# Fitting a nanobody to an antitoxin surface

How does a binder cover oily side chains while accommodating the charges beside them? That is the problem posed by this site on an antitoxin Xre/MbcA/ParS-like toxin-binding domain-containing protein from Vibrionaceae, where aromatic and aliphatic residues lie among glutamates and a lysine.

Target sequence: MNEQLDAEIKSRLMAIFNDEALCDEWLSNSKKPLGGVSPLEALKRADGKAKVLEMIARIETGDFS

Starting nanobody: EVQLVESGGGLVQPGGSLRLSCAASGFTFSDYLMSWVRQAPGKGLEWIGRISMLGTTTYNPSLKSLVTISRDNSKNTLYLQMNSLRAEDTATYYCAREDYTLDSGGDVYAIMTYWGQGTTVTVSS

Predicted starting complex, target first:
């Protein structure tokens, strides 16, 4: 997993997947809710952390849309 | 080793209520989605519902009014409360651990990776 990645995002993704390779795969693939960019790309933007955390929260509740 | 053991099944009269338990061991229970599934005699598997690691529940719409799923992470136990039972609710009831994974497009879904052996509920007068 990217060493510069936010610690909260790292921790929550590891709790979700229990697999670093799955975390990296999720972070690298484009997402429709992010306008077709990956979570890693979105995190380069000012509002990107909030959007990525919202997606993580939906996964944690079992909302996979 | 991951183990899931259901209990609480038995004979119940129509209109009655029953609470099933699923005792979990061999993994960090609080980190996983858990689900209940049933199989009536001679029929296929029917999904009942899921409870997330945060306690959020999702139910089969046809069963939503009849069941409640809960968990007690301090006891490593999953519960299924069933009310207003009918003969058609006669089935073997299984708990399952769900793991998150990714499809080929990188989108999240869950699969049932470990199952208990089931507990049988018979609804009969």
């Amino acid at each position: 997993m990217n060493e510069q990645l936010d610690a909260e995002i790292k921790s929550r993704l590891m709790a979700i997947f229990n697999d670093e390779a799955l975390c990296d795969e999720w972070l690298s693939n484009s997402k429709k809710p992010l306008g077709g960019v990956s979570p890693l790309e979105a995190l380069k933007r000012a509002d990107g952390k909030a959007k990525v955390l919202e997606m993580i929260a939906r996964i944690e509740t079992g909302d996979f849309s | 080793e991951v183990q899931l053991v259901e209990s609480g099944g038995g004979l119940v009269q129509p209109g009655g209520s029953l609470r099933l338990s699923c005792a979990a061991s061999g993994f960090t229970f609080s980190d996983y989605l858990m689900s209940w599934v049933r199989q009536a005699p001679g029929k296929g598997l029917e999904w009942i519902g899921r409870i997330s690691m945060l306690g959020t529940t999702t139910y089969n719409p046809s069963l939503k009014s009849l069941v409640t799923i809960s968990r007690d992470n301090s006891k490593n136990t999953l519960y299924l409360q069933m009310n207003s039972l009918r003969a058609e609710d006669t089935a073997t009831y299984y708990c399952a651990r769900e793991d998150y994974t990714l499809d080929s497009g990188g989108d999240v879904y869950a699969i049932m990776t470990y199952w208990g052996q089931g507990t049988t509920v018979t609804v009969s007068s």

Numbering is sequential along each chain and follows no antibody scheme. All structures here are modelled, so every effect on binding is a prediction rather than a measurement.

Initially, the binder's CDR2 loop rests on target E60 and T61, while CDR3 covers a hydrophobic patch around target F17. Each step edits the baseline, the best design so far. Residues belong to the binder unless marked as the target's.

## CDR2 and the CDR3 contact near target W26

Problem: Would S52E bind better or worse than the baseline?

Solution: Far worse, by prediction. S52 in CDR2 sits against target T61, whereas the variant cannot be placed reliably. A longer, negative side chain may crowd this spot or repel target E60.

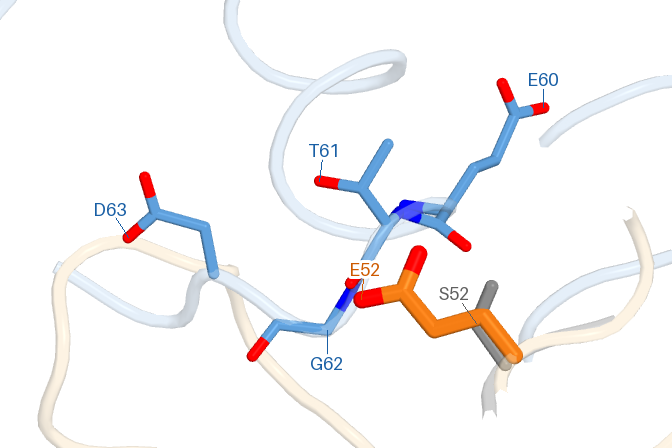
S52E laid onto the baseline pose near target E60, T61, G62 and D63, with the old side chain gray, the new orange and target residues blue. The close-ups each come from a single predicted structure, whose polar contacts are dashed; the discussion ignores those that don't recur across predictions.

Problem: After L54V and L102F together, does binding go down?

Solution: Yes, predicted binding falls sharply. L54 in CDR2 touches target E60, and L102 in CDR3 nestles among target F17, L22, E25 and W26. The variant has no dependable pose, and neither edit can be blamed alone.

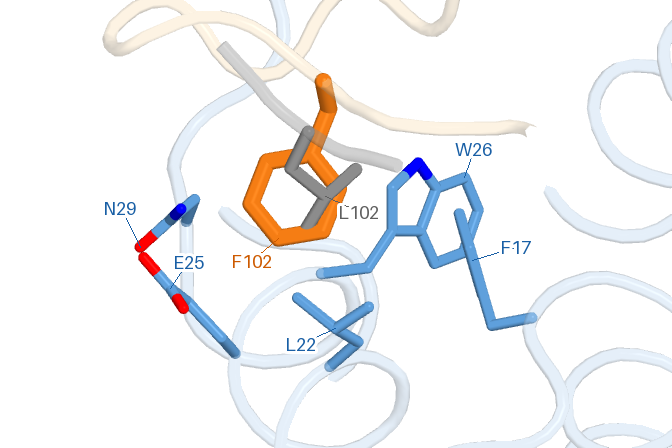
L102F with target F17, L22, E25, W26 and N29.

Problem: Is S52D harmful or helpful?

Solution: Very harmful, the model suggests. Serine's contact with target T61 gives way to an uncertain arrangement. Aspartate is shorter than glutamate, but may still bring too much bulk or charge.

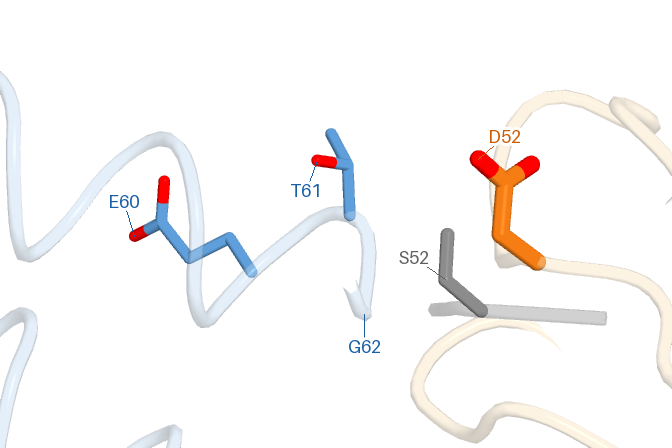
S52D beside target E60, T61 and G62.

Problem: Suppose we might order L102K: does it bind better or worse?

Solution: Worse; expected binding drops steeply. Leucine's packing around target F17 and W26 has no clear counterpart in the variant. Lysine could in principle pair with target E25, but burying its charge probably costs more.

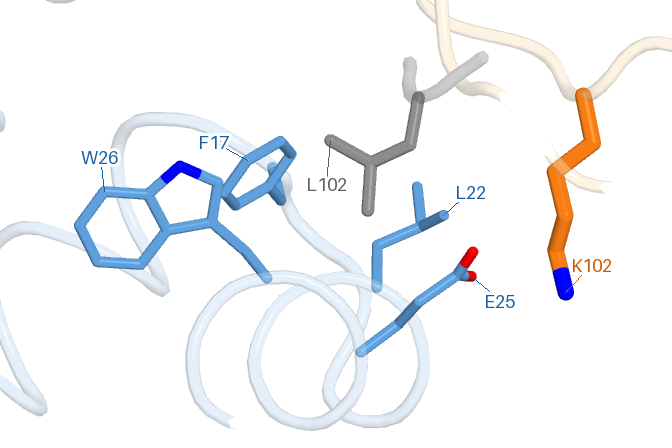
L102K laid onto the baseline pose, with target F17, L22, E25 and W26.

Problem: Would the opposite charge, L102D, do better or worse than the baseline?

Solution: Far worse in the model, with no settled pose. Aspartate likely gives up leucine's hydrophobic packing while bringing negative charge near target E25.

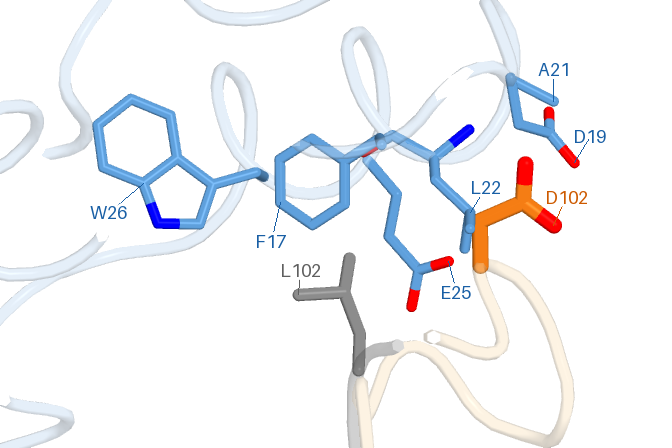
L102D laid onto the baseline pose, with target F17, D19, A21, L22, E25 and W26.

## The hydrophobic patch and its edges

Problem: Does binding fall after V108L?

Solution: Yes, it is predicted to fall. V108 in CDR3 lies against target F17, I59 and F64, while the leucine variant's placement is uncertain. Both residues are oily, so length or shape may be the difficulty.

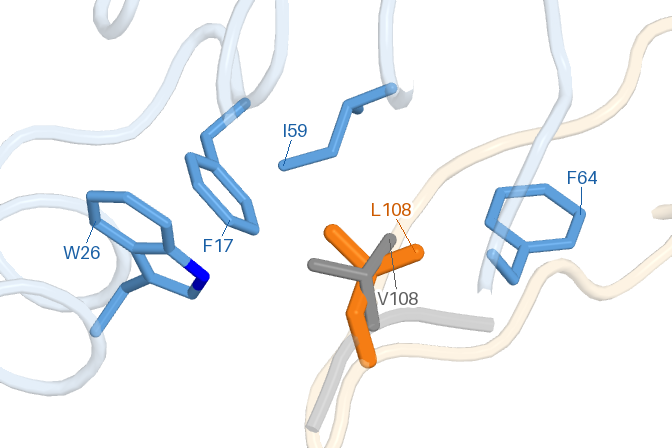
V108L with target F17, W26, I59 and F64.

Problem: Is pairing D31E with L102I harmful or helpful?

Solution: Harmful, according to the prediction. D31 in CDR1 only grazes target A15 and N18, whereas L102 is well packed. Isoleucine's different branching might fit poorly, but this step neither separates the edits nor yields a trustworthy pose.

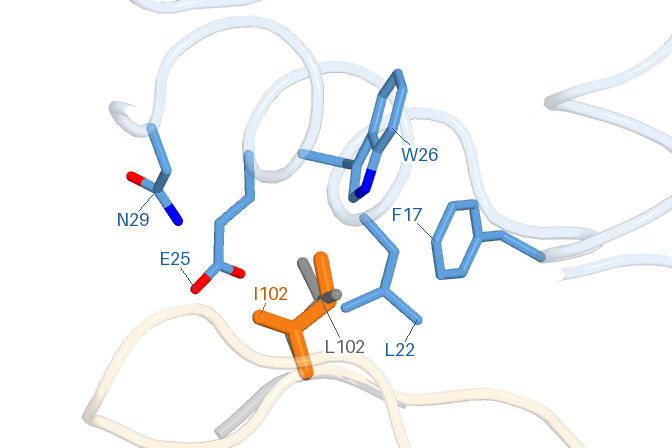
L102I with target F17, L22, E25, W26 and N29.

Problem: If we order D31N with T56V, should we expect better or worse binding?

Solution: Better; predicted binding improves, and both edits enter the baseline. N31 still brushes target A15 but leaves target N18. V56 in CDR2 keeps threonine's contact with target T61, and M53 gains packing against target I16 and E60. Replacing a hydroxyl with a methyl may help CDR2 settle, though either edit could be responsible.

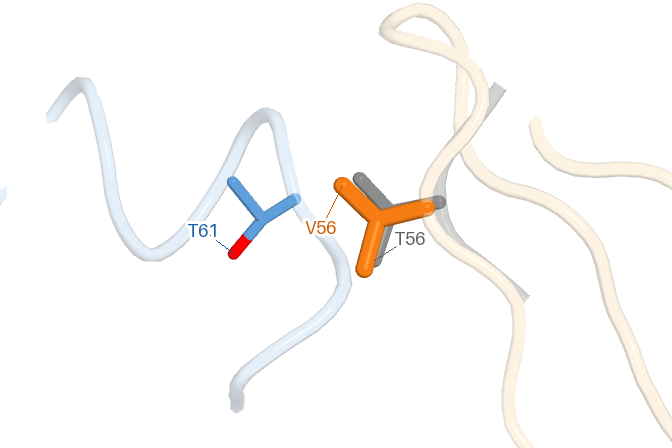
T56V beside target T61.

Problem: Would V56Y with D103N bind better or worse than this baseline?

Solution: Worse, as modelled. Y56 still meets target T61, and position 103 in CDR3 still skims target E25. Elsewhere, M53 loses target I16 and V108 loses target F17, suggesting that one or both edits shift the loops.

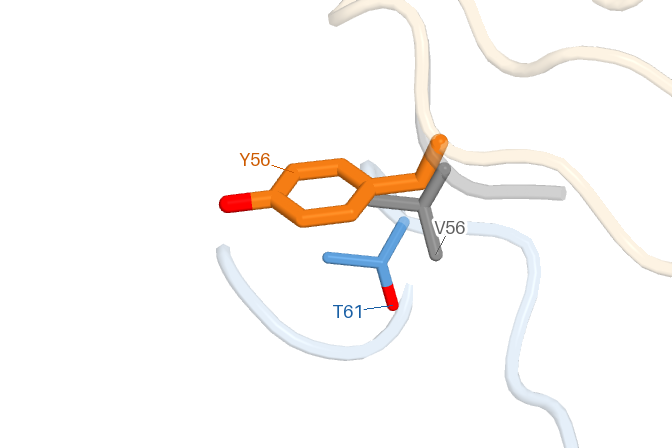
V56Y beside target T61.

Problem: After Y100L, does binding go down?

Solution: No, predicted binding rises greatly, and L100 joins the baseline. Y100 in CDR3 contacts target I16, F17, I59 and F64, and hydrogen-bonds to the backbone of target I59. Leucine keeps target I16, F17 and F64, but both it and V108 lose target I59. These losses do not explain the gain; perhaps a smaller side chain seats more comfortably.

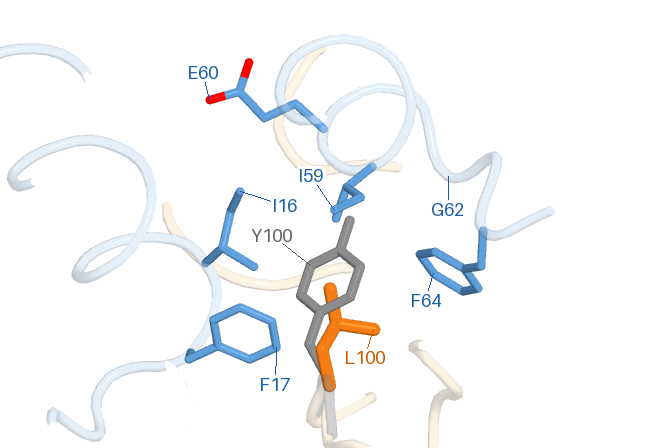
Y100L with target I16, F17, I59, E60, G62 and F64.

## Around target T61

Problem: Is V56T with T101N harmful or helpful?

Solution: Strongly harmful, by prediction. T56 touches target T61 as valine does. In CDR3, T101 lightly touches target F17 and L22, and N101 only the latter. Such small contact changes leave the large loss unexplained, and either edit may contribute.

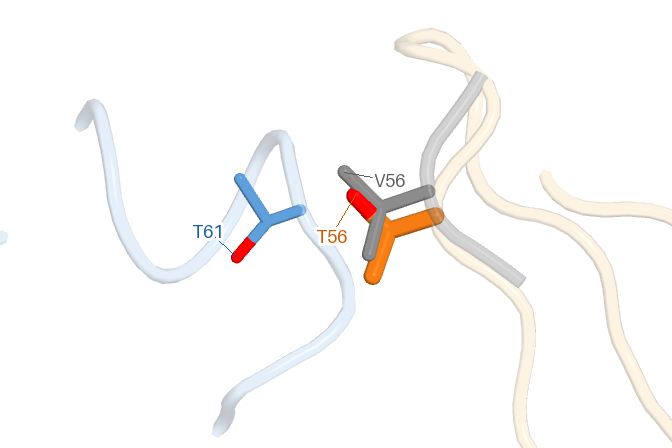
V56T beside target T61.

Problem: Before ordering V56S alone, should we expect better or worse binding?

Solution: Worse; computed binding drops, although serine also reaches target T61. This step isolates position 56, and suggests that valine's nonpolar bulk covers the target threonine better than a small polar group does.

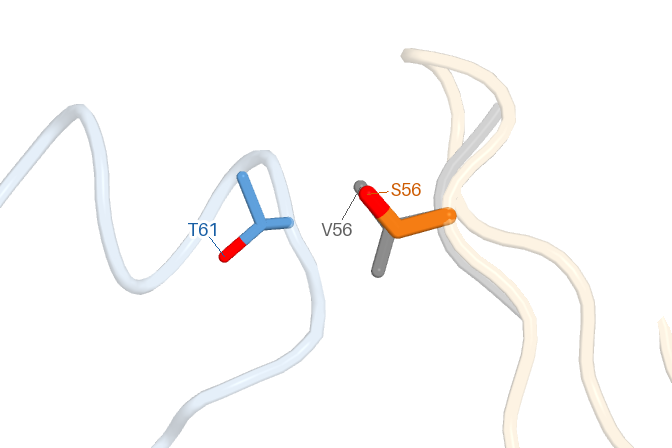
V56S beside target T61.

Problem: Would S52Y bind better or worse than the baseline?

Solution: Far worse in the prediction. In this baseline, S52 rests on target T61 and hydrogen-bonds to the backbone of target E60. Tyrosine trades both for target G62 and F64, while A110 loses target F64 and Y32 gains target N18. The ring seems too large for serine's niche, so size could underlie the acidic edits' losses too.

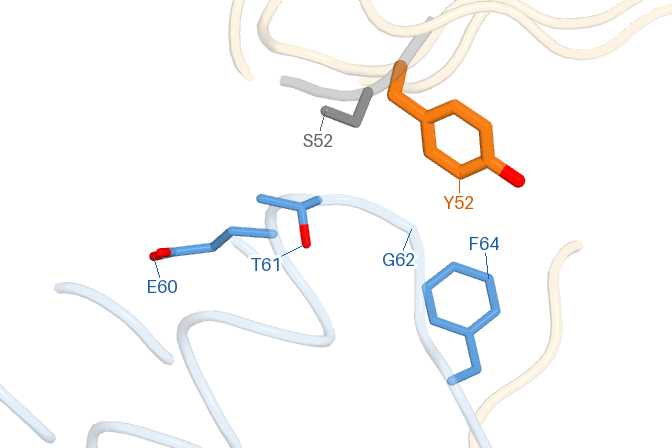
S52Y with target E60, T61, G62 and F64.

## CDR3 across target F17

Problem: Does binding decline with T101R and L102Y together?

Solution: Yes, modelled binding declines severely. T101's glancing contacts and L102's packing give way to a complex that cannot be positioned with confidence. Both replacements are larger and more polar, and either may disturb the fit near target F17 and L22.

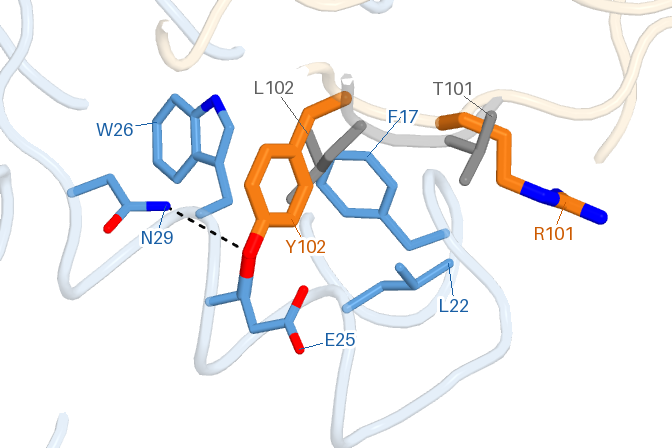
L102Y and T101R with target F17, L22, E25, W26 and N29.

Problem: Is E98N with V108P harmful or helpful?

Solution: Neither, apparently: predicted binding is about level, so the baseline stays. Position 98 in CDR3 makes no lasting target contact either way. P108 keeps target F17 and F64 and adds target I59, while D107 gains a salt bridge to target K31. Compact proline seems tolerated, though the edits could offset each other.

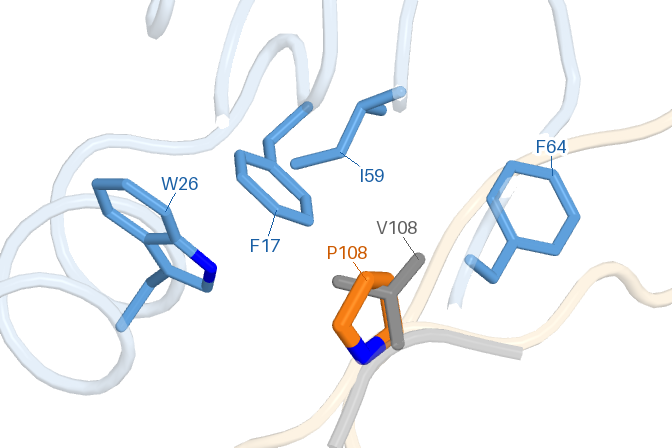
V108P with target F17, W26, I59 and F64.

Problem: Suppose L100F is up for ordering: does it bind better or worse?

Solution: Much worse; expected binding drops heavily. Phenylalanine keeps leucine's partners, and both it and V108 regain target I59, but L33 in CDR1 loses target F64. Since tyrosine also trails leucine, an aromatic ring here may hinder the surrounding packing.

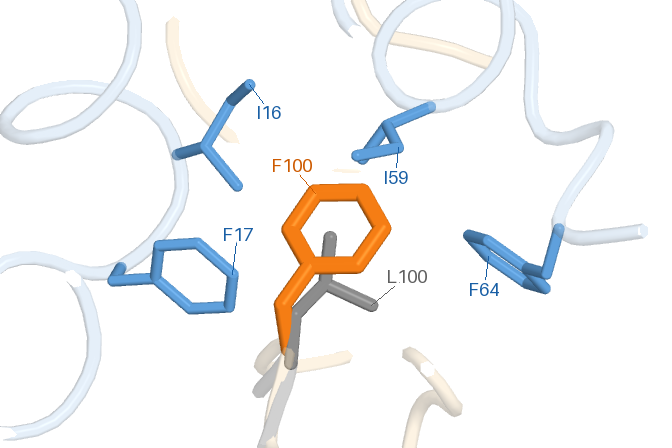
L100F with target I16, F17, I59 and F64.

## The whole interface

The best design carries D31N, T56V and Y100L. It is predicted to bind far better than the starting nanobody, through a confidently modelled interface.

Final sequence: EVQLVESGGGLVQPGGSLRLSCAASGFTFSNYLMSWVRQAPGKGLEWIGRISMLGVTTYNPSLKSLVTISRDNSKNTLYLQMNSLRAEDTATYYCAREDLTLDSGGDVYAIMTYWGQGTTVTVSS

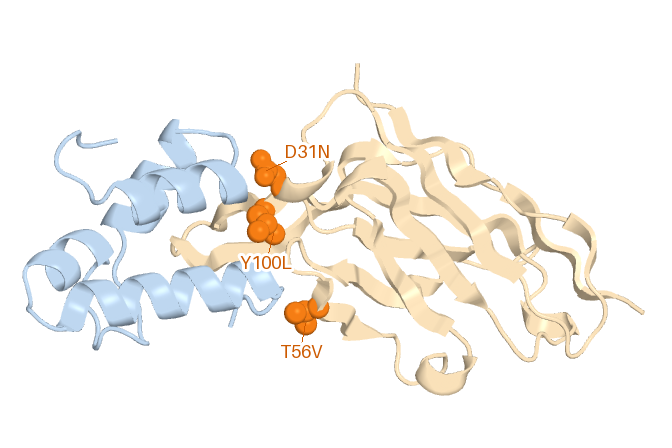
The final complex, with the target pale blue, the binder pale orange and the side chains changed by D31N, T56V and Y100L as orange spheres.

What does this target want? The predictions favor nonaromatic, hydrophobic side chains in CDR3: L100 against target I16, F17 and F64; L102 among target F17, L22, E25 and W26; and compact V108 on target F17 and F64. A110 and L33 also cover target F64, while the G106 backbone hydrogen-bonds to target K31.

In CDR2 they favor small S52, bonded to the backbone of target E60, and valine at 56 against target T61, with M53 and L54 lying along target E60. At the CDR1 edge, N31 meets target A15 and Y32 hydrogen-bonds to target N18, though neither contribution is tested alone.

The predictions argue against acids or bulk at 52, serine at 56, aromatic rings at 100, charge at 102 and leucine at 108. Other replacements for L102 also lose, but only appear alongside second edits. On this surface, side chains of suitable size and shape seem to matter more than additional contacts.